# Nanobody substitutions against an asterid SCP domain

The target was an SCP domain-containing protein from asterids, possibly just one domain of it.

Target sequence: MELPLTWDSNLENYAKWWASQRREDCRLRHSFPEGDFKLGENIYWGSGNTWTPTEAVNAWADEQKYYDYASNSCVEGQLCGHYTQIVWKSTRRVGCARVICDSGDVFMTCNYDPPGNYIGEKPY

Starting nanobody, numbered sequentially along the chain: QVQLQESGGGLVQAGGSLRLSCAASGNRLSLLLMGWYRQAPGKEREFVAAINIAGITSYADSVKGRFTISRDNAKNTVYLQMNSLKPEDTAVYYCASLVSGYWGQGTQVTVSS

Structure prediction before any mutation:
Amino acid sequence: MELPLTWDSNLENYAKWWASQRREDCRLRHSFPEGDFKLGENIYWGSGNTWTPTEAVNAWADEQKYYDYASNSCVEGQLCGHYTQIVWKSTRRVGCARVICDSGDVFMTCNYDPPGNYIGEKPY
Amino acid sequence: QVQLQESGGGLVQAGGSLRLSCAASGNRLSLLLMGWYRQAPGKEREFVAAINIAGITSYADSVKGRFTISRDNAKNTVYLQMNSLKPEDTAVYYCASLVSGYWGQGTQVTVSS
């Protein structure tokens, strides 16, 4: 079953909270400890005021070029986890938010439910 | 139905401490992000603290270092430990499910000088 992601206001509210927590330091930090993600989460940092949500999503989606489906692996030294979360077979809902940090940089976060990127599983 | 039930409010002398509790029940309540807000007479409701389901916290600047939010997921209960209380902390304190938008009825905290 292939379903498009549906925007979810609860996930959006969660993302707004997390983005607001990053305003002062603008650091790429997840809202869950490693190994204990209760939601899927893609985070993005962009230098300066020229970054848009579309550019963040495109950067995440472009990781597809590094992903090898047959082996379920990523090119060494690259990241694929943002892409695989976006396309994850069981994920149904998404919500996102961004903040312009005190530095002028942009922090953006999206949350996904159910979470994806289980080790040992293919996204589709 | 969803219920958020606060307890632990009362009258306390400046410099004192109180611990608020919020018991959550109901099938439609999201526990992903729980928090405390407060509202003093004639003022807008303001953020105090939040805690996500994994225990990551945030605080308003006015309470950092004095208040600690915590939760017991087995009991679906959120706590606010309030230390070094000031008269400016006098308010009705509301527990909330911030993701699902449910609020408790509030508990009065009064800090005398």

All structures and binding effects described here came from computation, and none was measured.

## Round 1: S58D

The modeled complex suggested that S58D loosened binding compared with the starting design, the first reference. Binder S58, in CDR2, had hydrogen-bonded to W17 on a target helix, and the variant could not be placed with confidence. In this setting, a charged carboxylate may have been a poor replacement for the small hydroxyl. The reference stayed.

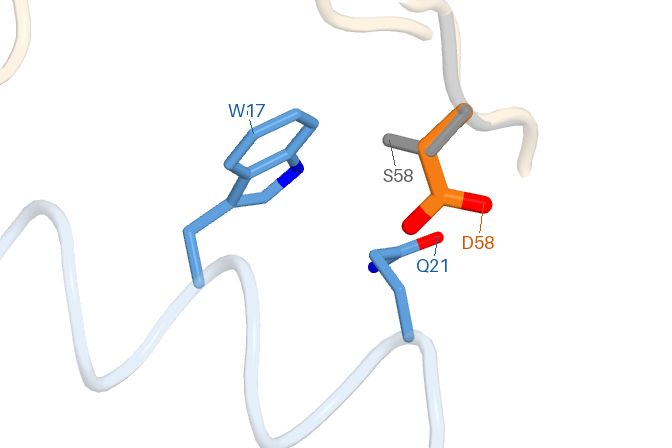
S58D overlaid on the earlier pose near target W17 and Q21, with the old side chain gray, the new one orange and target residues blue. Dashes in these pictures mark polar contacts in a single prediction; the discussion ignores those that don't recur across predictions.

## Round 2: I53Q

For I53Q, predicted binding went sharply downward. The CDR2 isoleucine had rested against target loop residue K38, while the glutamine variant had no reliable pose. Lysine has a long hydrocarbon stem, which probably suited a nonpolar partner better than an amide. I53 was kept.

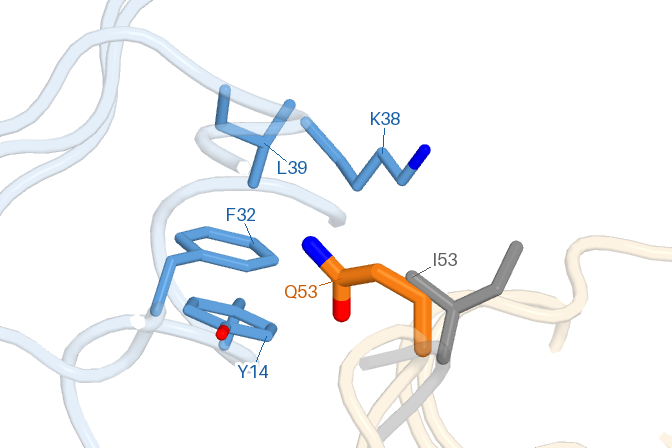
I53Q overlaid on the earlier pose, with target Y14, F32, K38 and L39.

## Round 3: I56L

With I56L introduced, binding was expected to stay about the same. In CDR2, isoleucine had packed against target W18, and leucine also reached target W17 and S31. Either hydrophobic isomer apparently suited this aromatic surface, and the wider contact brought no clear gain. The reference was unchanged.

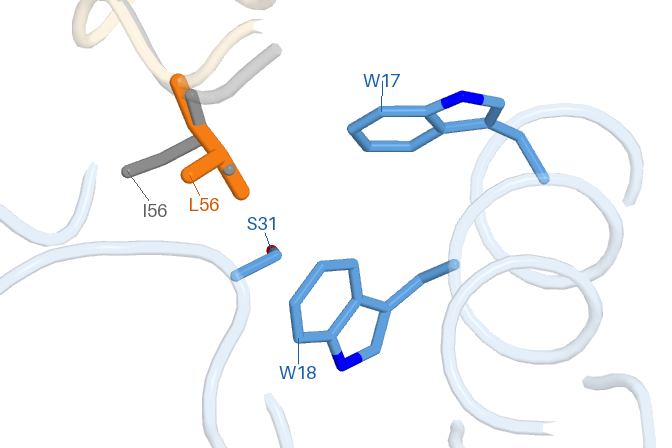
I56L with target W17, W18 and S31.

## Round 4: L33V

The model suggested that L33V loosened binding greatly. Binder L33, in CDR1, had lain against target W17, and no dependable complex emerged with valine. Valine is shorter and branches closer to the backbone, so it may have fitted the indole ring poorly. Leucine stayed.

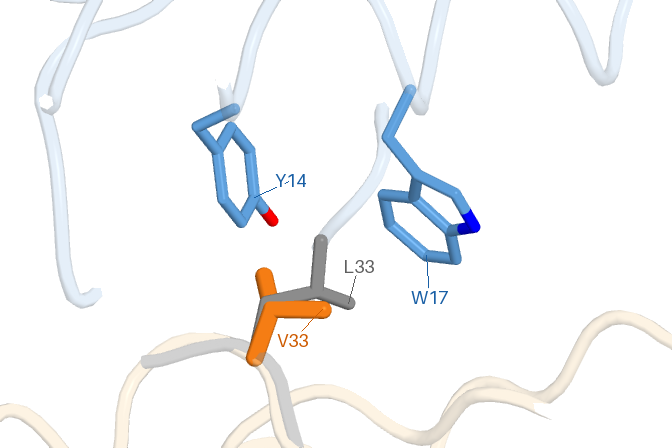
L33V overlaid on the earlier pose, with target Y14 and W17.

## Round 5: L32V, S58A, V99T

L32V, S58A and V99T together sent predicted binding steeply down. Binder L32 in CDR1 had contacted target Y14 and L39, S58 had hydrogen-bonded to target W17, and V99 in CDR3 had contacted target N10 and Y14. The variant's placement was uncertain. Shortening a leucine, removing a hydroxyl or making a hydrophobic position polar could each have mattered. None was adopted.

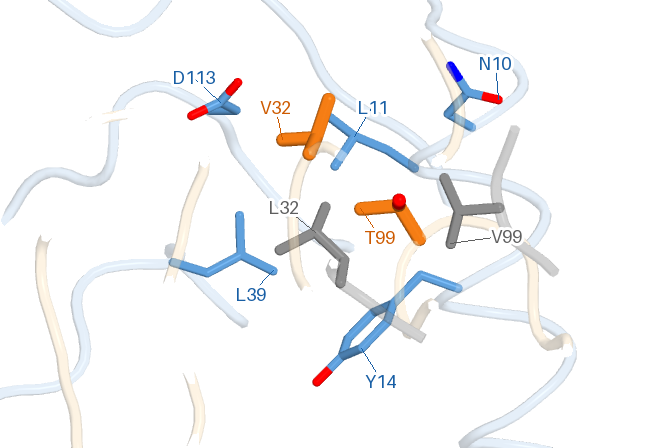
V99T and L32V with target N10, L11, Y14, L39 and D113.

## Round 6: L33F, A54E, V99Q

With L33F, A54E and V99Q introduced, binding was predicted to weaken severely. The original residues had packed against the target, L33 on W17, A54 on F32, and V99 on N10 and Y14. No convincing pose remained. All the replacements were larger, so crowding was plausible, though no single one could be blamed. The reference held.

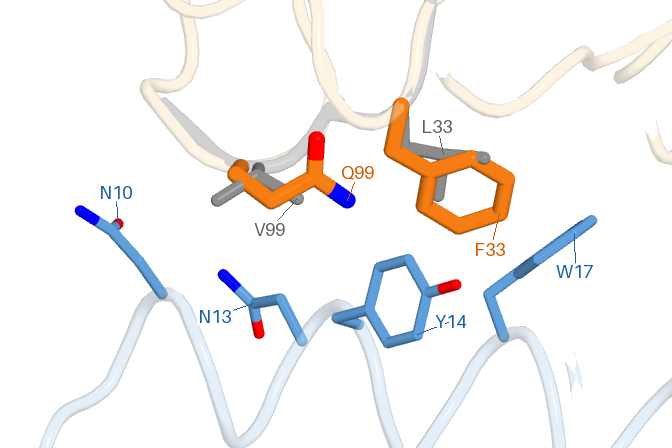
V99Q and L33F overlaid on the earlier pose, with target N10, N13, Y14 and W17.

## Round 7: L32N, S58G, S100A

Modeling suggested that L32N, S58G and S100A loosened binding by a wide margin, and the set was dropped. Binder S100 in CDR3 had only grazed target N10. The other substitutions removed the hydroxyl bonded to target W17 and put an amide where leucine had met target Y14 and L39. Those looked likelier causes, but they came together and the new pose was unreliable.

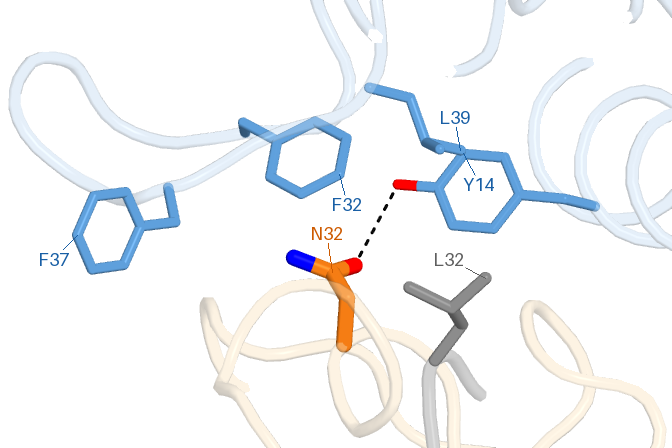
L32N with target Y14, F32, F37 and L39.

## Round 8: A54E

For A54E alone, the computed direction was strongly downward. The CDR2 alanine had sat against target loop residue F32, and the glutamate variant found no settled position. A long, charged side chain probably suited that close aromatic contact badly. This substitution could have been enough to explain round 6, and it was discarded.

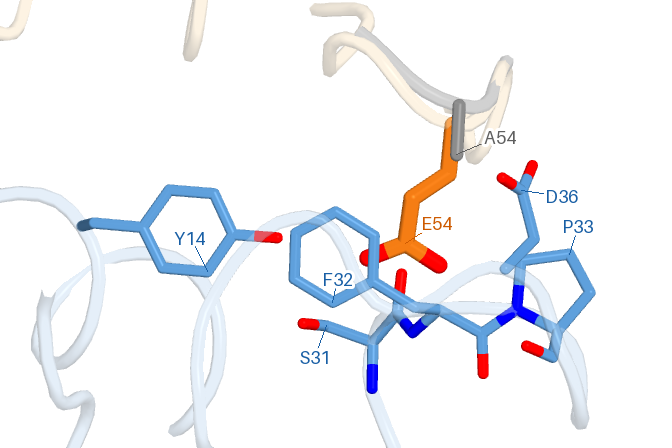
A54E overlaid on the earlier pose, with target Y14, S31, F32, P33 and D36.

## Round 9: L33W

With L33W in the binder, binding was expected to be far weaker. Leucine's contact with target W17 gave way to an uncertain complex, with no evidence of useful ring stacking. Since smaller valine had also fared badly, the site seemed to need a particular shape. L33 remained.

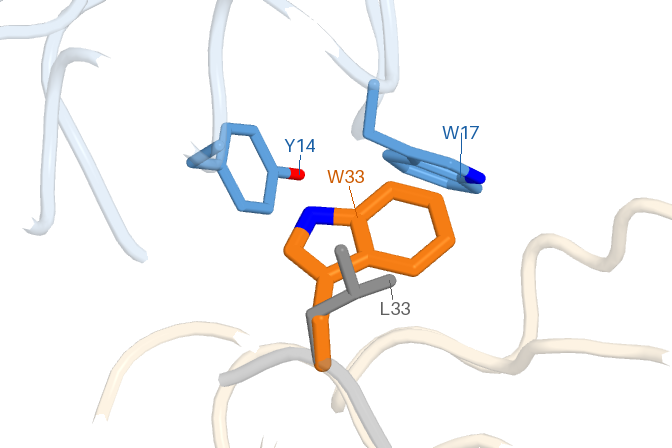
L33W overlaid on the earlier pose, with target Y14 and W17.

## Round 10: A50W

The modeled complex suggested that A50W loosened binding drastically. Binder A50, in CDR2, had just brushed target W17, and the variant lacked a trustworthy pose. The light contact probably did not mean there was room for an indole. Alanine was kept.

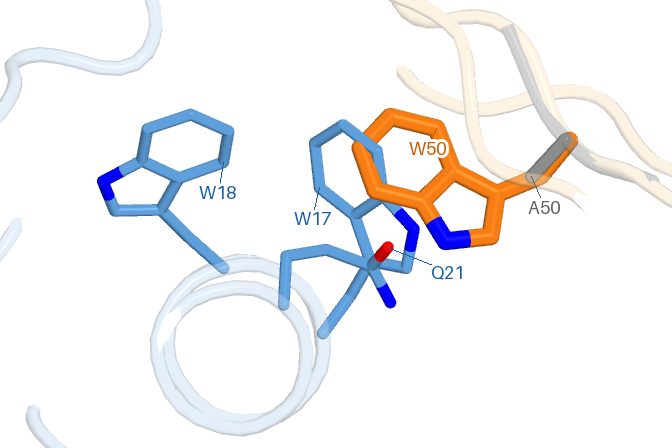
A50W overlaid on the earlier pose, with target W17, W18 and Q21.

## Round 11: R28T, A54G, I56L

R28T, A54G and I56L together moved predicted binding strongly upward, and this variant became the reference. Binder position 28, in CDR1, made no stable target contact before or after. G54 only skimmed target F32 and K38, where alanine had packed on F32, and L56 kept the contact with target W18.

Elsewhere, binder L29 in CDR1 now packed against target N10 and L11 on a helix and D113 on a strand, while binder S58 lost its hydrogen bond to target W17. Removing the arginine or the alanine methyl may have let the loops settle differently. I56L had been neutral alone, but the gain could not be assigned to any one substitution.

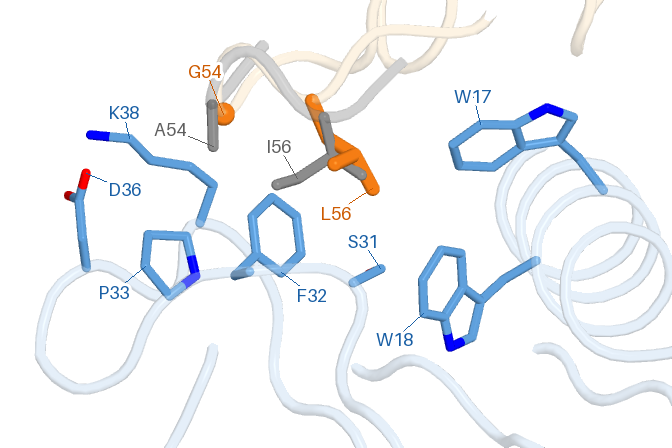
I56L and A54G with target W17, W18, S31, F32, P33, D36 and K38.

## Round 12: S58D

With S58D introduced into the new reference, binding was predicted to improve, and the substitution was carried forward. Serine and aspartate both made only marginal contact with target Q21, so the contacts did not explain the gain. The contrast with round 1 suggested that context mattered. There, the substitution replaced a serine bonded to target W17, whereas here that bond was already gone.

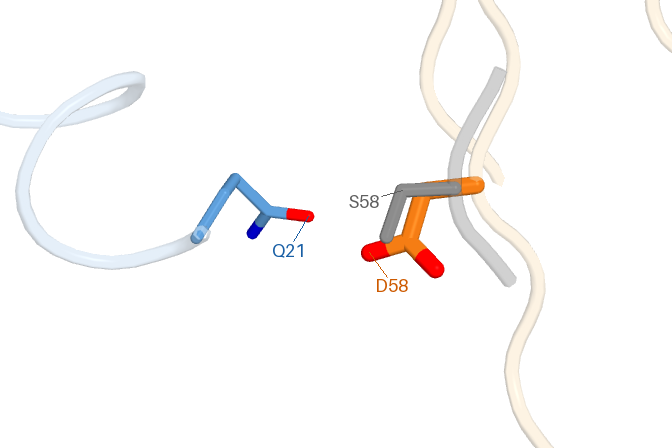
S58D with target Q21.

## Round 13: L33I

The model suggested that L33I loosened binding substantially. Isoleucine kept leucine's contact with target W17 and added target Y14, while binder L56 also reached that tryptophan. The contacts alone did not account for the loss, though branching near the backbone, as in valine, may have spoiled the fit. The reference stood.

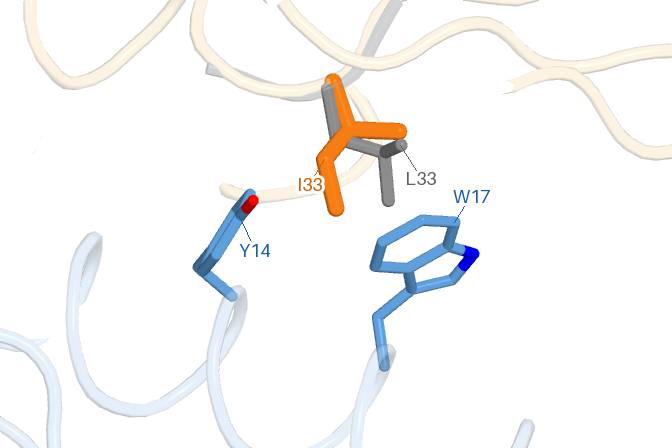
L33I with target Y14 and W17.

## Round 14: S30A

For S30A, predicted binding showed no real movement. Both side chains at this CDR1 position lightly touched target N10, and binder L29 lost its contact with target L11. Neither that contact nor the serine hydroxyl seemed essential. S30 stayed in the reference.

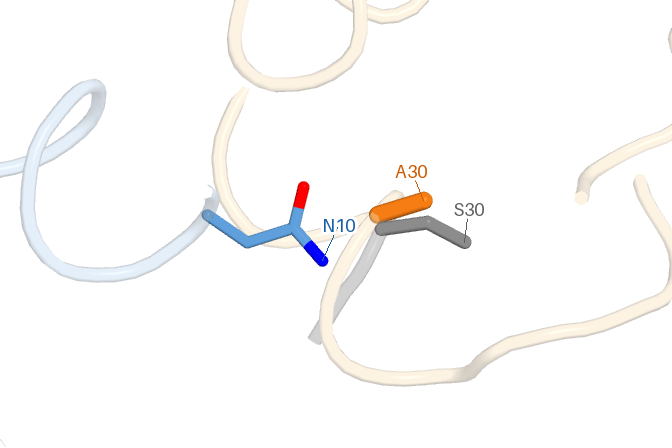
S30A with target N10.

## Round 15: N27H, L29F, L33Q

With N27H, L29F and L33Q introduced into CDR1, binding was expected to weaken greatly. Binder N27 had grazed target N10, L29 had packed on target N10, L11 and D113, and L33 on target W17. The variant could not be positioned reliably. Position 33 was a reasonable suspect given its history, but the new rings could also have interfered. None was kept.

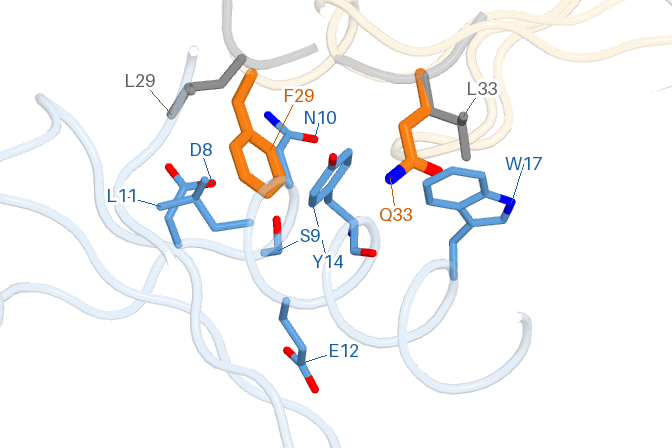
L29F and L33Q overlaid on the earlier pose, with target D8, S9, N10, L11, E12, Y14 and W17.

## Round 16: L29Y, N52K, G54N

Modeling suggested that L29Y, N52K and G54N loosened binding severely, and no credible pose resulted. Binder N52 in CDR2 had hydrogen-bonded to target Y14 and the backbone of target S31 while packing on W17, an arrangement lysine was unlikely to reproduce. Tyrosine at 29 and asparagine at 54 also added bulk near target N10 and F32, respectively. The effects were inseparable, and the reference held.

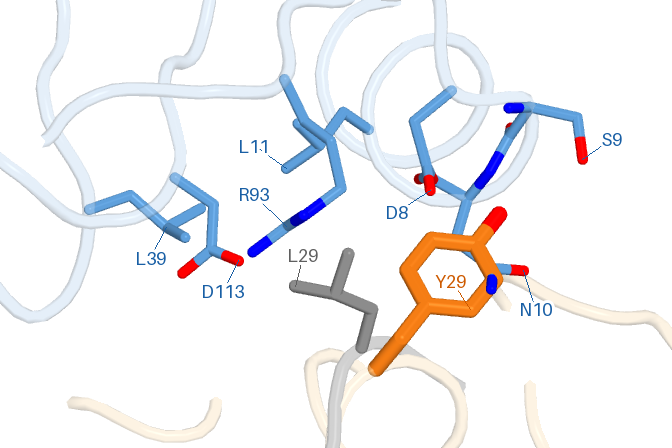
L29Y overlaid on the earlier pose, with target D8, S9, N10, L11, L39, R93 and D113.

## Round 17: L29Y, L56N, D58H

For L29Y, L56N and D58H, predicted binding fell steeply. Binder L29 had packed against target N10, L11 and D113, L56 against target W18, and D58 had lain close to target Q21. The new complex was too uncertain to read. Crowding at 29, lost hydrophobic contact at 56 or lost negative charge at 58 could each have contributed. The set was not adopted.

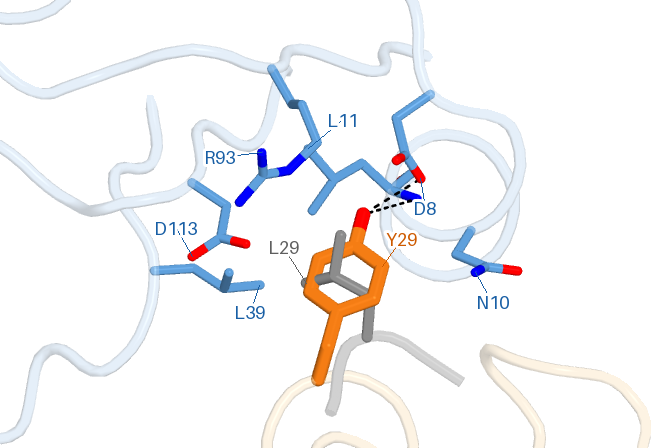
L29Y with target D8, N10, L11, L39, R93 and D113.

## The best design and what the target wants

The round 12 design was best overall, carrying R28T, A54G, I56L and S58D. It had a confidently modeled interface and was predicted to bind far better than the start.

Final sequence: QVQLQESGGGLVQAGGSLRLSCAASGNTLSLLLMGWYRQAPGKEREFVAAINIGGLTDYADSVKGRFTISRDNAKNTVYLQMNSLKPEDTAVYYCASLVSGYWGQGTQVTVSS

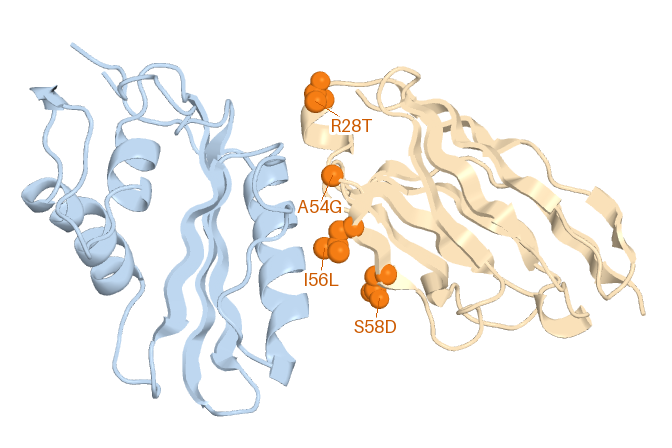
The whole final complex, with the target pale blue, the binder pale orange and side chains that differ from the start as orange spheres.

The predictions favored aliphatic side chains across the target's helical face and neighboring loops. Binder L29 met target N10, L11 and D113, L32 met Y14 and L39, L33 met W17, I53 met F32 and K38, and L56 met W18. Binder V99 packed on target N10, N13 and Y14, with a backbone hydrogen bond to N13. Binder N52 supplied the central polar contacts, to target Y14 and the S31 backbone.

The clearest preferences were for leucine specifically at binder position 33, a nonpolar residue at 53, and small residues at 50 and 54. Position 56 accepted leucine or isoleucine, 30 accepted serine or alanine, and aspartate at 58 helped only in the later background. The predictions argued against tryptophan at 33 or 50, valine or isoleucine at 33, glutamine at 53 and glutamate at 54. Aromatics at 29 and replacements at 32, 52 and 99 fared badly only in combinations, so those warnings were less certain.